Student: The target is a DUF5590 domain-containing protein from Priestia taiwanensis: MYYYIMNSKIPNETEALNRAKQEANITEVYSTNYYHGTCAKERENCSGETNAYTVFIGADNEDAEVIVFIPEEGGEAVSVKKDEGITEEKALSLVTAHDDVAEMKSIRLGIDVHNRPIWEFTFVDTRGLLTYRQVIFKTGELSSRYALPK

The starting design is a 64-residue minibinder: MDEELSFNQLKSFLYKYAQDQGKDYEKDEPYKKALKLLDYNSKKDLTDEEFEELVKEIYKIIEQ

In silico complex, binder last:
């Protein structure tokens, strides 16, 4: 069975969806993604060194568009309305204006080590280094950045 | 200015990199080899220089 290619590696998706319905009142799901992060308060309340999140974008019972982060390994779900933060387009403009981007690889919603929703950018910078840049979803503040040495 | 990587961020990076390639880091090479190397070194008290060399080794393994 070659299911793993078709399933995009979202373990426990059904349980995560049930939590999103009950805890964030999501009633319609537009997309589902998986984010590999580091635990909120990363050294204390995680069962492991990392924590992954199932990320739902959808509508709640008041027809508001919401983003819901369900941690795989425990911890509280995080929910925000999409209009409480900056758009992907705005976040992209901030990153390209501030960072020396040579090649953008990906943009995804995630959550940082302080349990704040983020836009996370993966790009190759003008030094040729693969770089991860976070932008705070609610404020547009450019926050964590790390690059892999060669 | 770049932040220093931690072990947790390096492990998270490996997972993200495999995901971006549509691969399973537990089953697919070269990510499985890289994860074993990372886990082996997680038990050690590495100097900053040794950790930087580990980061480069991990990246070399998966970039091939």
């Amino acid at each position: 069975m070659y299911y793993y290619i078709m399933n995009s590696k979202i373990p426990n998706e059904t349980e995560a969806l049930n939590r999103a319905k009950q805890e964030a009142n999501i009633t319609e799901v537009y997309s589902t993604n998986y984010y590999h992060g580091t635990c909120a308060k990363e050294r204390e309340n995680c069962s492991g060194e990392t924590n992954a999140y199932t990320v739902f974008i959808g509508a709640d019972n008041e027809d508001a568009e919401v983003i819901v982060f369900i941690p795989e390994e425990g911890g509280e779900a995080v929910s925000v309305k999409k209009d409480e933060g900056i758009t992907e387009e705005k976040a992209l403009s901030l990153v390209t204006a501030h960072d020396d981007v040579a090649e953008m690889k990906s943009i995804r919603l995630g959550i940082d080590v302080h349990n704040r929703p983020i836009w996370e950018f993966t790009f190759v910078d003008t030094r040729g280094l693969l770089t991860y840049r976070q932008v705070i979803f609610k404020t547009g503040e450019l926050s964590s950045r790390y690059a892999l040495p060669k | 200015m770049d932040e220093e990587l931690s072990f947790n961020q390096l492990k998270s990076f490996l997972y993200k990199y495999a995901q971006d390639q549509g691969k399973d880091y537990e089953k697919d090479e070269p990510y499985k080899k890289a994860l074993k190397l990372l886990d082996y070194n997680s038990k050690k008290d590495l100097t900053d220089e040794e950790f930087e060399e580990l980061v480069k080794e991990i990246y070399k393994i998966i970039e091939q």

How does it sit?

Tutor: All structures and binding effects here are computed, not measured. The binder's opening loop runs alongside target S144 to Y146. Helix 1 lies across the strands bearing target H36, R108, E120 and Y132, and helix 3 rests against target L148 to K150. Each variant is made from the running best and compared with it.

Student: Is M1Q+D2G likely to make the binder stickier?

Tutor: No, likely far less sticky. Binder D2 forms salt bridges with target R127 and R145, which glycine cannot make, while position 1 only grazes the target either way. The lost charge pairing is the plausible cause, though the substitutions aren't separated.

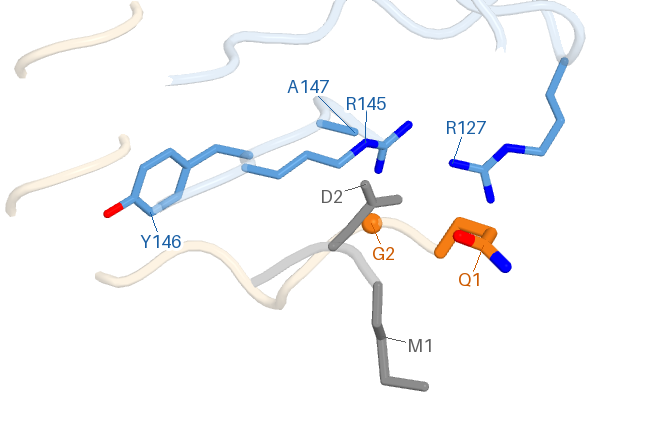
M1Q+D2G near target R127 and R145, with old side chains gray, new ones orange and target residues blue. These views use one predicted model apiece and draw its polar contacts as dashes; the text counts only contacts that most of the models share.

Student: What is your best estimate for K16R?

Tutor: It strengthens binding, by this estimate, and becomes the running best. In helix 1, arginine keeps lysine's salt bridge to target E120 and adds a hydrogen bond to the backbone of target H36. Its broad guanidinium group offers more hydrogen-bond donors, which seems to outweigh the nearby positive charge of target R108.

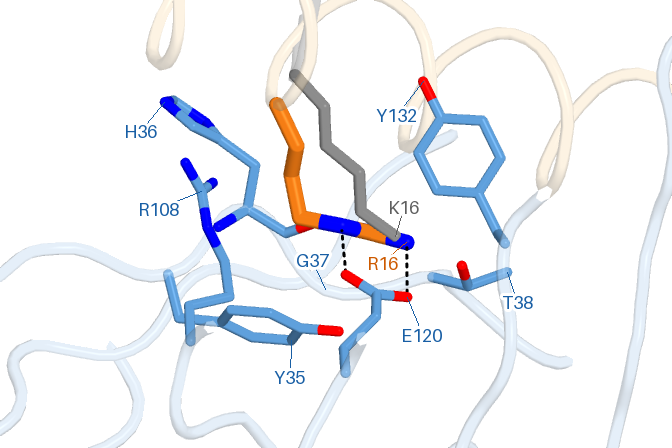
K16R among target Y35, H36, R108, E120 and Y132.

Student: What would you expect F13W+Y17D to do to binding?

Tutor: Probably weaken it greatly. Both are in helix 1. Tryptophan trades phenylalanine's contact with target Y146 for L148 and loses the backbone hydrogen bond to target Y132. Aspartate gives up tyrosine's packing against target L130. Extra bulk, or a charge beside a hydrophobic patch, could be responsible.

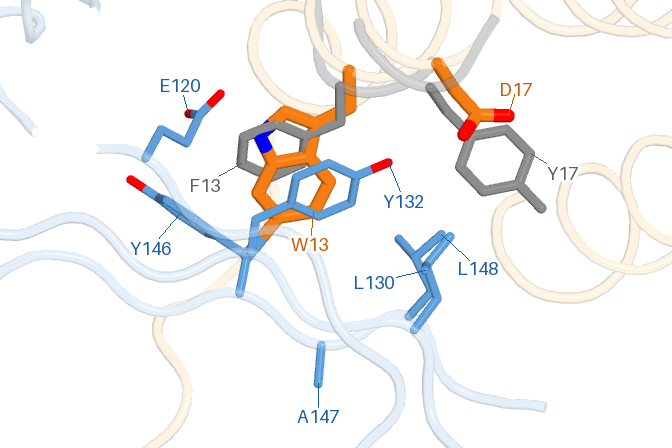
F13W+Y17D with target L130, Y132, Y146 and L148.

Student: With Y17I, would the complex be more or less stable?

Tutor: Less stable, as predicted. Isoleucine still touches target L130 and also reaches Y132, so its own contacts don't explain the drop. Elsewhere, binder Y59 loses a hydrogen bond to the target L130 backbone and binder E52 leaves target P149, suggesting that helix 3 shifts.

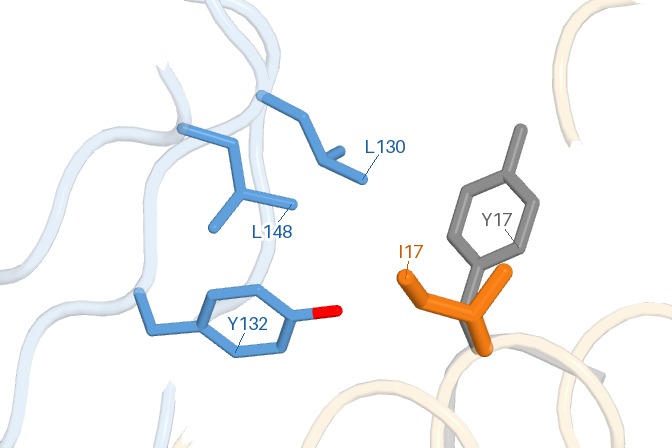
Y17I beside target L130, Y132 and L148.

Student: E52H+I62E: good idea or bad idea for binding?

Tutor: Bad idea; predicted binding drops. In helix 3, histidine rests on target P149 as glutamate does, and position 62 remains marginal to target L130. The clearer losses are indirect: binder Y59's hydrogen bond to the target L130 backbone and binder E63's salt bridge to target K150.

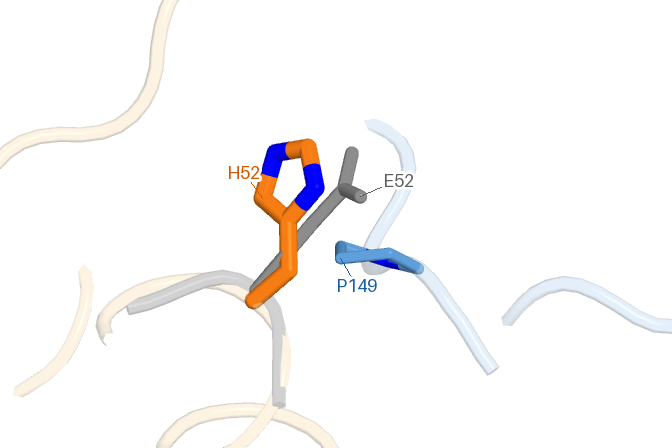
E52H next to target P149.

Student: Is E3Q likely to make the binder stickier?

Tutor: No, likely unchanged. This loop residue keeps its backbone pairing with target R145 and its hydrogen bond to target S144, while exchanging a bond to target Y146 for another to the R145 backbone. The negative charge appears dispensable here.

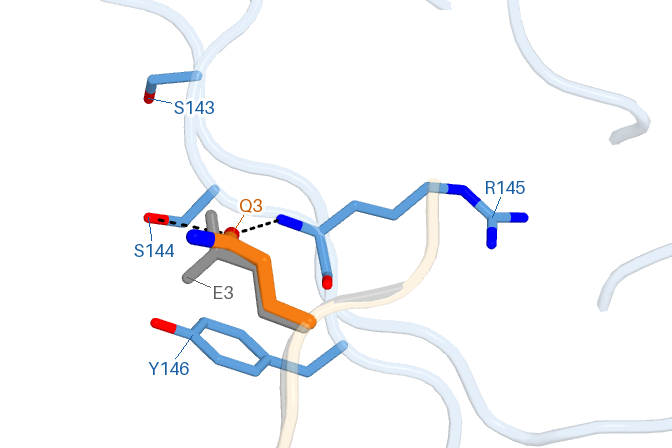
E3Q along target S144, R145 and Y146.

Student: Would you estimate that L5I+S12A strengthens, weakens or preserves binding?

Tutor: Preserves it, by this estimate. In the loop, isoleucine covers target Y146 and L148 just as leucine does. In helix 1, alanine cannot make serine's hydrogen bond to target T38, so that bond seems nonessential.

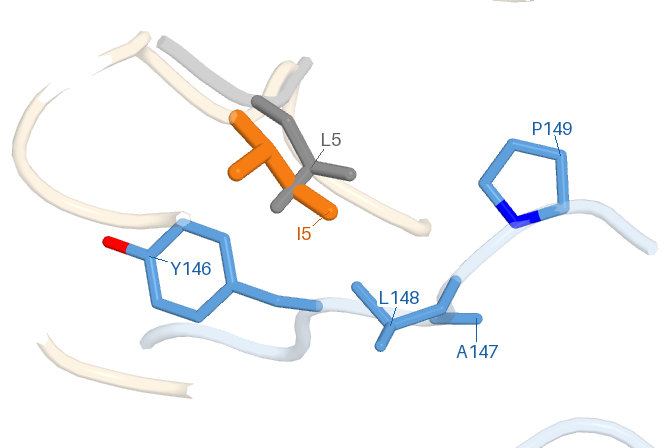
L5I near target Y146 and L148.

Student: What would you expect from Y17L+E52D?

Tutor: Probably no change in binding. Leucine maintains tyrosine's contact with target L130, while the shorter aspartate no longer reaches target P149. Position 17 apparently needs no ring. Leucine may suit it better than isoleucine because branching at the beta carbon is less comfortable in a helix.

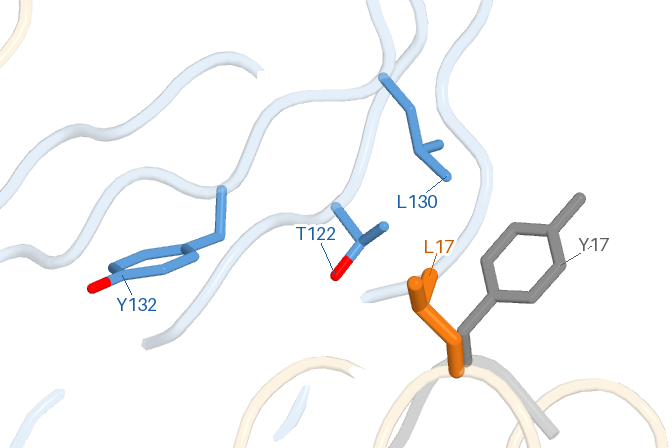
Y17L with target T122, L130 and Y132.

Student: If L5I+F13I went in, how stable would the complex be?

Tutor: About equally stable, in the model. Binder I13 loses the backbone hydrogen bond to target Y132 but packs against target Y132, Y146 and now L148, which position 5 releases. An aliphatic side chain seems able to serve this aromatic patch.

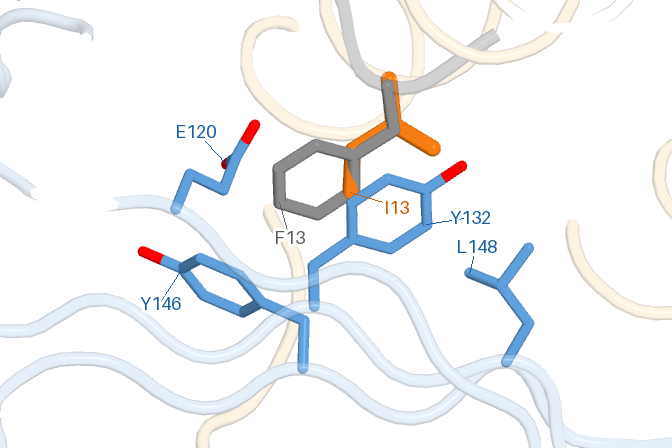
F13I among target Y132, Y146 and L148.

Student: K11H+V55Y: good or bad for binding?

Tutor: Bad; predicted binding drops sharply. In helix 1, histidine loses lysine's salt bridge to target E49. In helix 3, valine nestles against target L148 and P149, whereas tyrosine only brushes L148, perhaps because the ring is too large. Either substitution could contribute.

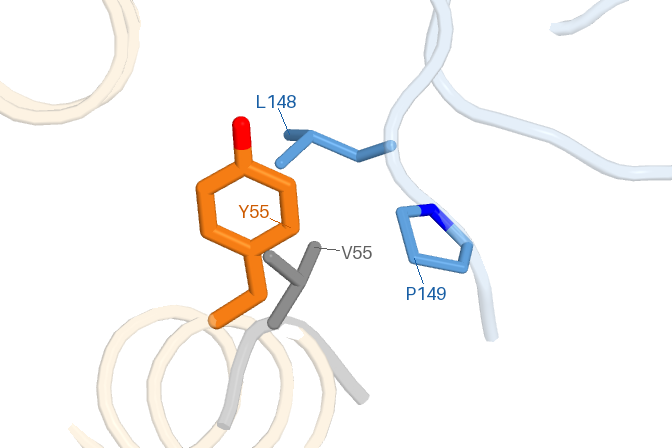
V55Y beside target L148 and P149.

Student: Is E3Q+R16G likely to make it stickier?

Tutor: No, likely far less sticky. E3Q alone is predicted to be neutral, which points to R16G. Glycine loses arginine's salt bridge to target E120, its hydrogen bond to the target H36 backbone and its packing on target Y35. It also tends to destabilize helices.

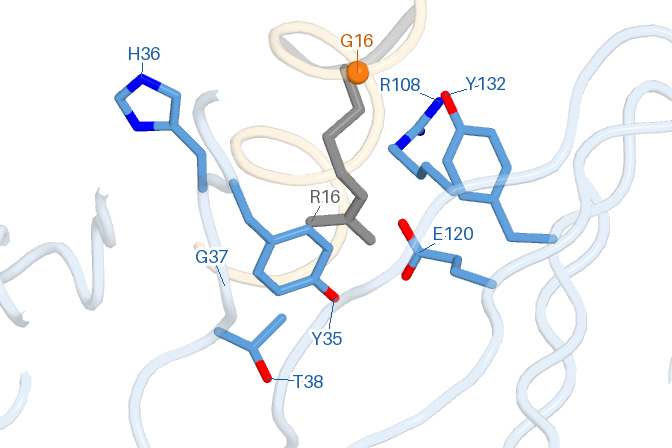
R16G amid target Y35, H36, R108 and E120.

Student: And your best estimate for E4R+F13Y?

Tutor: It weakens binding greatly, by this estimate. Loop position 4 goes from grazing target Y146 to no lasting contact. Tyrosine still packs on target Y132 and Y146 but loses the backbone hydrogen bond. Binder D2 also loses its salt bridge to target R127. The arginine may disturb the loop near this positive patch, or the hydroxyl may fit poorly.

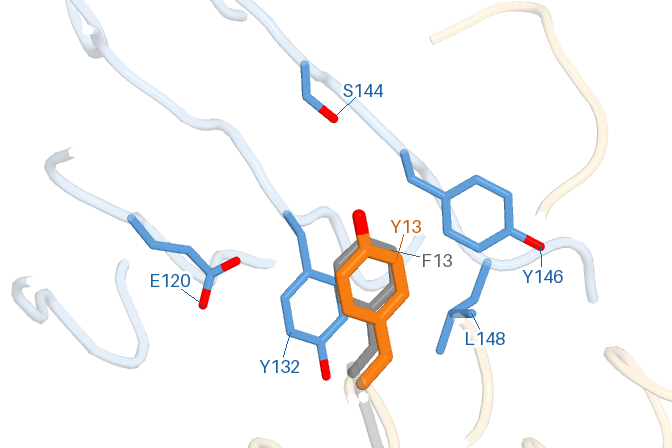
F13Y with target E120, Y132 and Y146.

Student: What would you expect D20P+K56R to do?

Tutor: Probably weaken binding. Proline removes aspartate's salt bridge to target R108 and hydrogen bond to target S106, and may distort helix 1. In helix 3, arginine gains a hydrogen bond to the target K150 backbone but leaves target P149. I suspect the proline, though it isn't isolated.

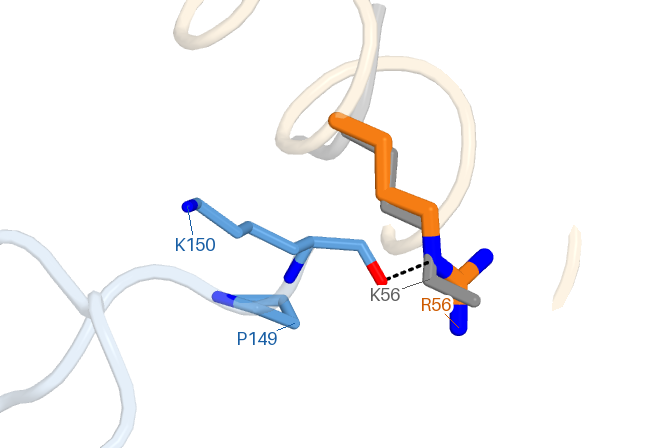
K56R beside target P149 and K150.

Student: Would F13Q+Y17F leave the complex more or less stable?

Tutor: Much less stable, by prediction. Glutamine keeps the backbone hydrogen bond to target Y132 but loses the packing on target Y146, while F17 touches target L130 as tyrosine does. Binder Y59 also loses its bonds to the target backbone. A polar side chain may serve position 13 poorly, though the missing hydroxyl at 17 could matter too.

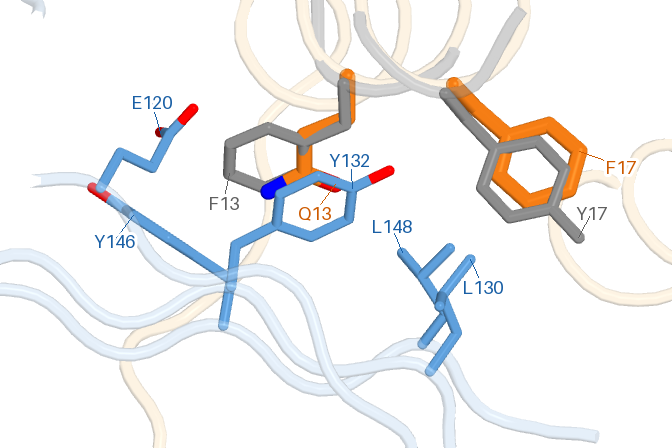
F13Q+Y17F with target L130, Y132 and Y146.

Student: E3D+F13I: good idea or bad?

Tutor: Good idea; predicted affinity rises, and this becomes the running best. Aspartate lets go of target S144 but keeps the backbone pairing with target R145 and adds a hydrogen bond to that backbone. Isoleucine again spans target Y132, Y146 and L148. F13I gives no predicted gain alongside L5I, so its partner may matter, but neither substitution earns sole credit.

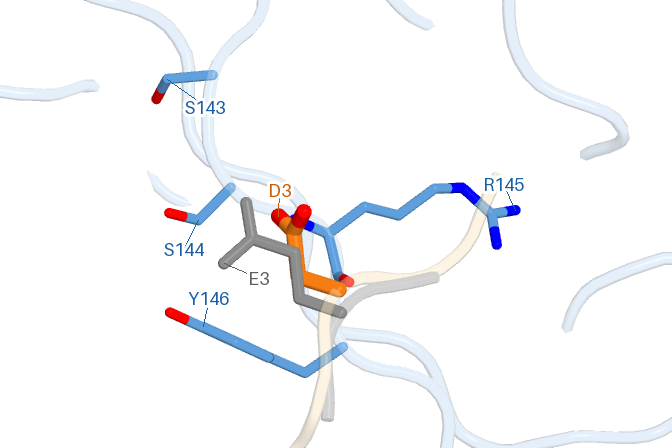
E3D along target S144, R145 and Y146.

Student: Is D3E+Y25Q likely to make the binder stickier?

Tutor: No, likely unchanged. Glutamate regains target S144 and keeps the backbone pairing, while glutamine at loop position 25 loses tyrosine's contact with target H36. Unless the effects cancel, neither D3 nor Y25 is crucial.

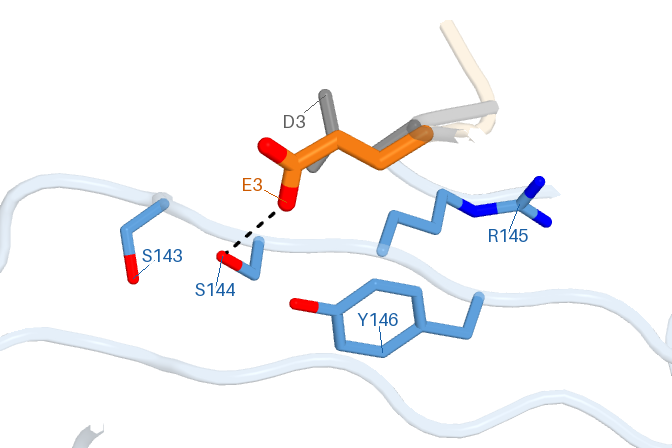
D3E next to target S144, R145 and Y146.

Student: Does K11Q+V55I strengthen, weaken or preserve binding?

Tutor: Strengthens it, by this estimate, making this the running best. Glutamine packs on target E49, replacing lysine's hydrogen bond to the target G48 backbone. Isoleucine holds target P149 but leaves L148, which binder L5, L10 and F51 now contact. That repacking may explain the gain, though the substitutions' shares are unknown.

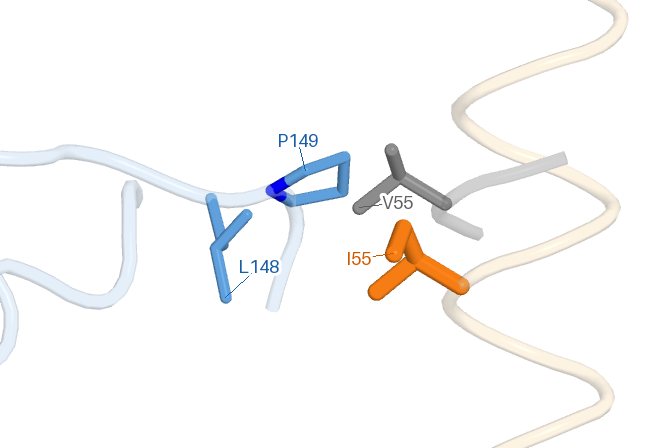
V55I near target L148 and P149, with the old binder laid onto the new pose.

Student: What would you expect Q9I to do to binding?

Tutor: Probably weaken it. In helix 1, glutamine hydrogen-bonds to target T38 and Y146 and packs against both. Isoleucine retains only the Y146 packing, and binder F51 loses target L148 and P149. These hydroxyl-bearing target residues seem to prefer a polar partner.

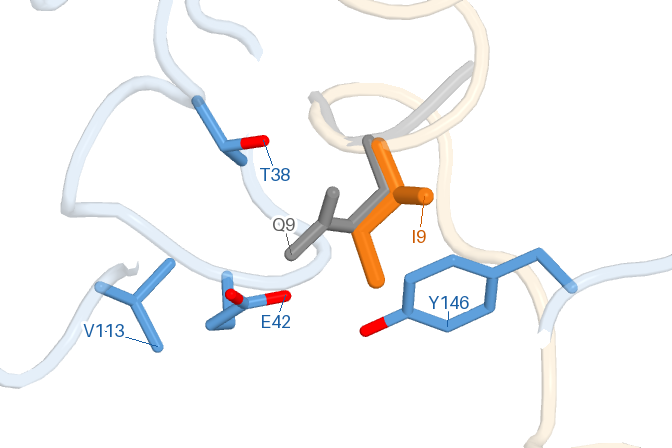
Q9I between target T38 and Y146.

Student: Which design is best overall?

Tutor: The one carrying E3D+K11Q+F13I+K16R+V55I. It is predicted to bind far better than the start, with a confidently modelled interface: MDDELSFNQLQSILYRYAQDQGKDYEKDEPYKKALKLLDYNSKKDLTDEEFEELIKEIYKIIEQ

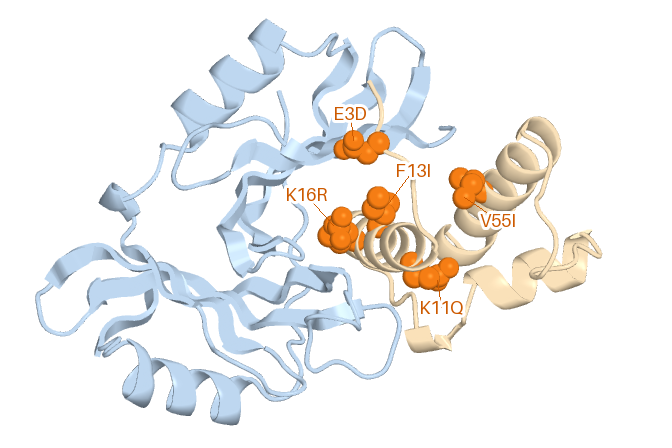
The final complex, target pale blue and binder pale orange, with side chains that differ from the start as orange spheres.

Student: So what does this target want from a binder?

Tutor: The predictions favor complementary charges: arginine at binder position 16 for target E120 and the H36 backbone, and probably aspartates at 2 and 20 for target R127, R145 and R108. Position 9 prefers glutamine, bonding to target T38 and Y146. Position 3 pairs with the target R145 backbone and accepts aspartate, glutamate or glutamine.

They also favor moderately sized hydrophobic side chains over target Y132, Y146, L148 and P149: leucine or isoleucine at binder position 5, isoleucine or phenylalanine at 13, and isoleucine or valine at 55. Tyrosine or leucine at 17 covers target L130.

Avoid glycine at binder position 16 and isoleucine at 9 or 17. On the weaker evidence of paired substitutions, the predictions also discourage glycine at 2, tryptophan or polar groups at 13, aspartate at 17, proline at 20 and tyrosine at 55.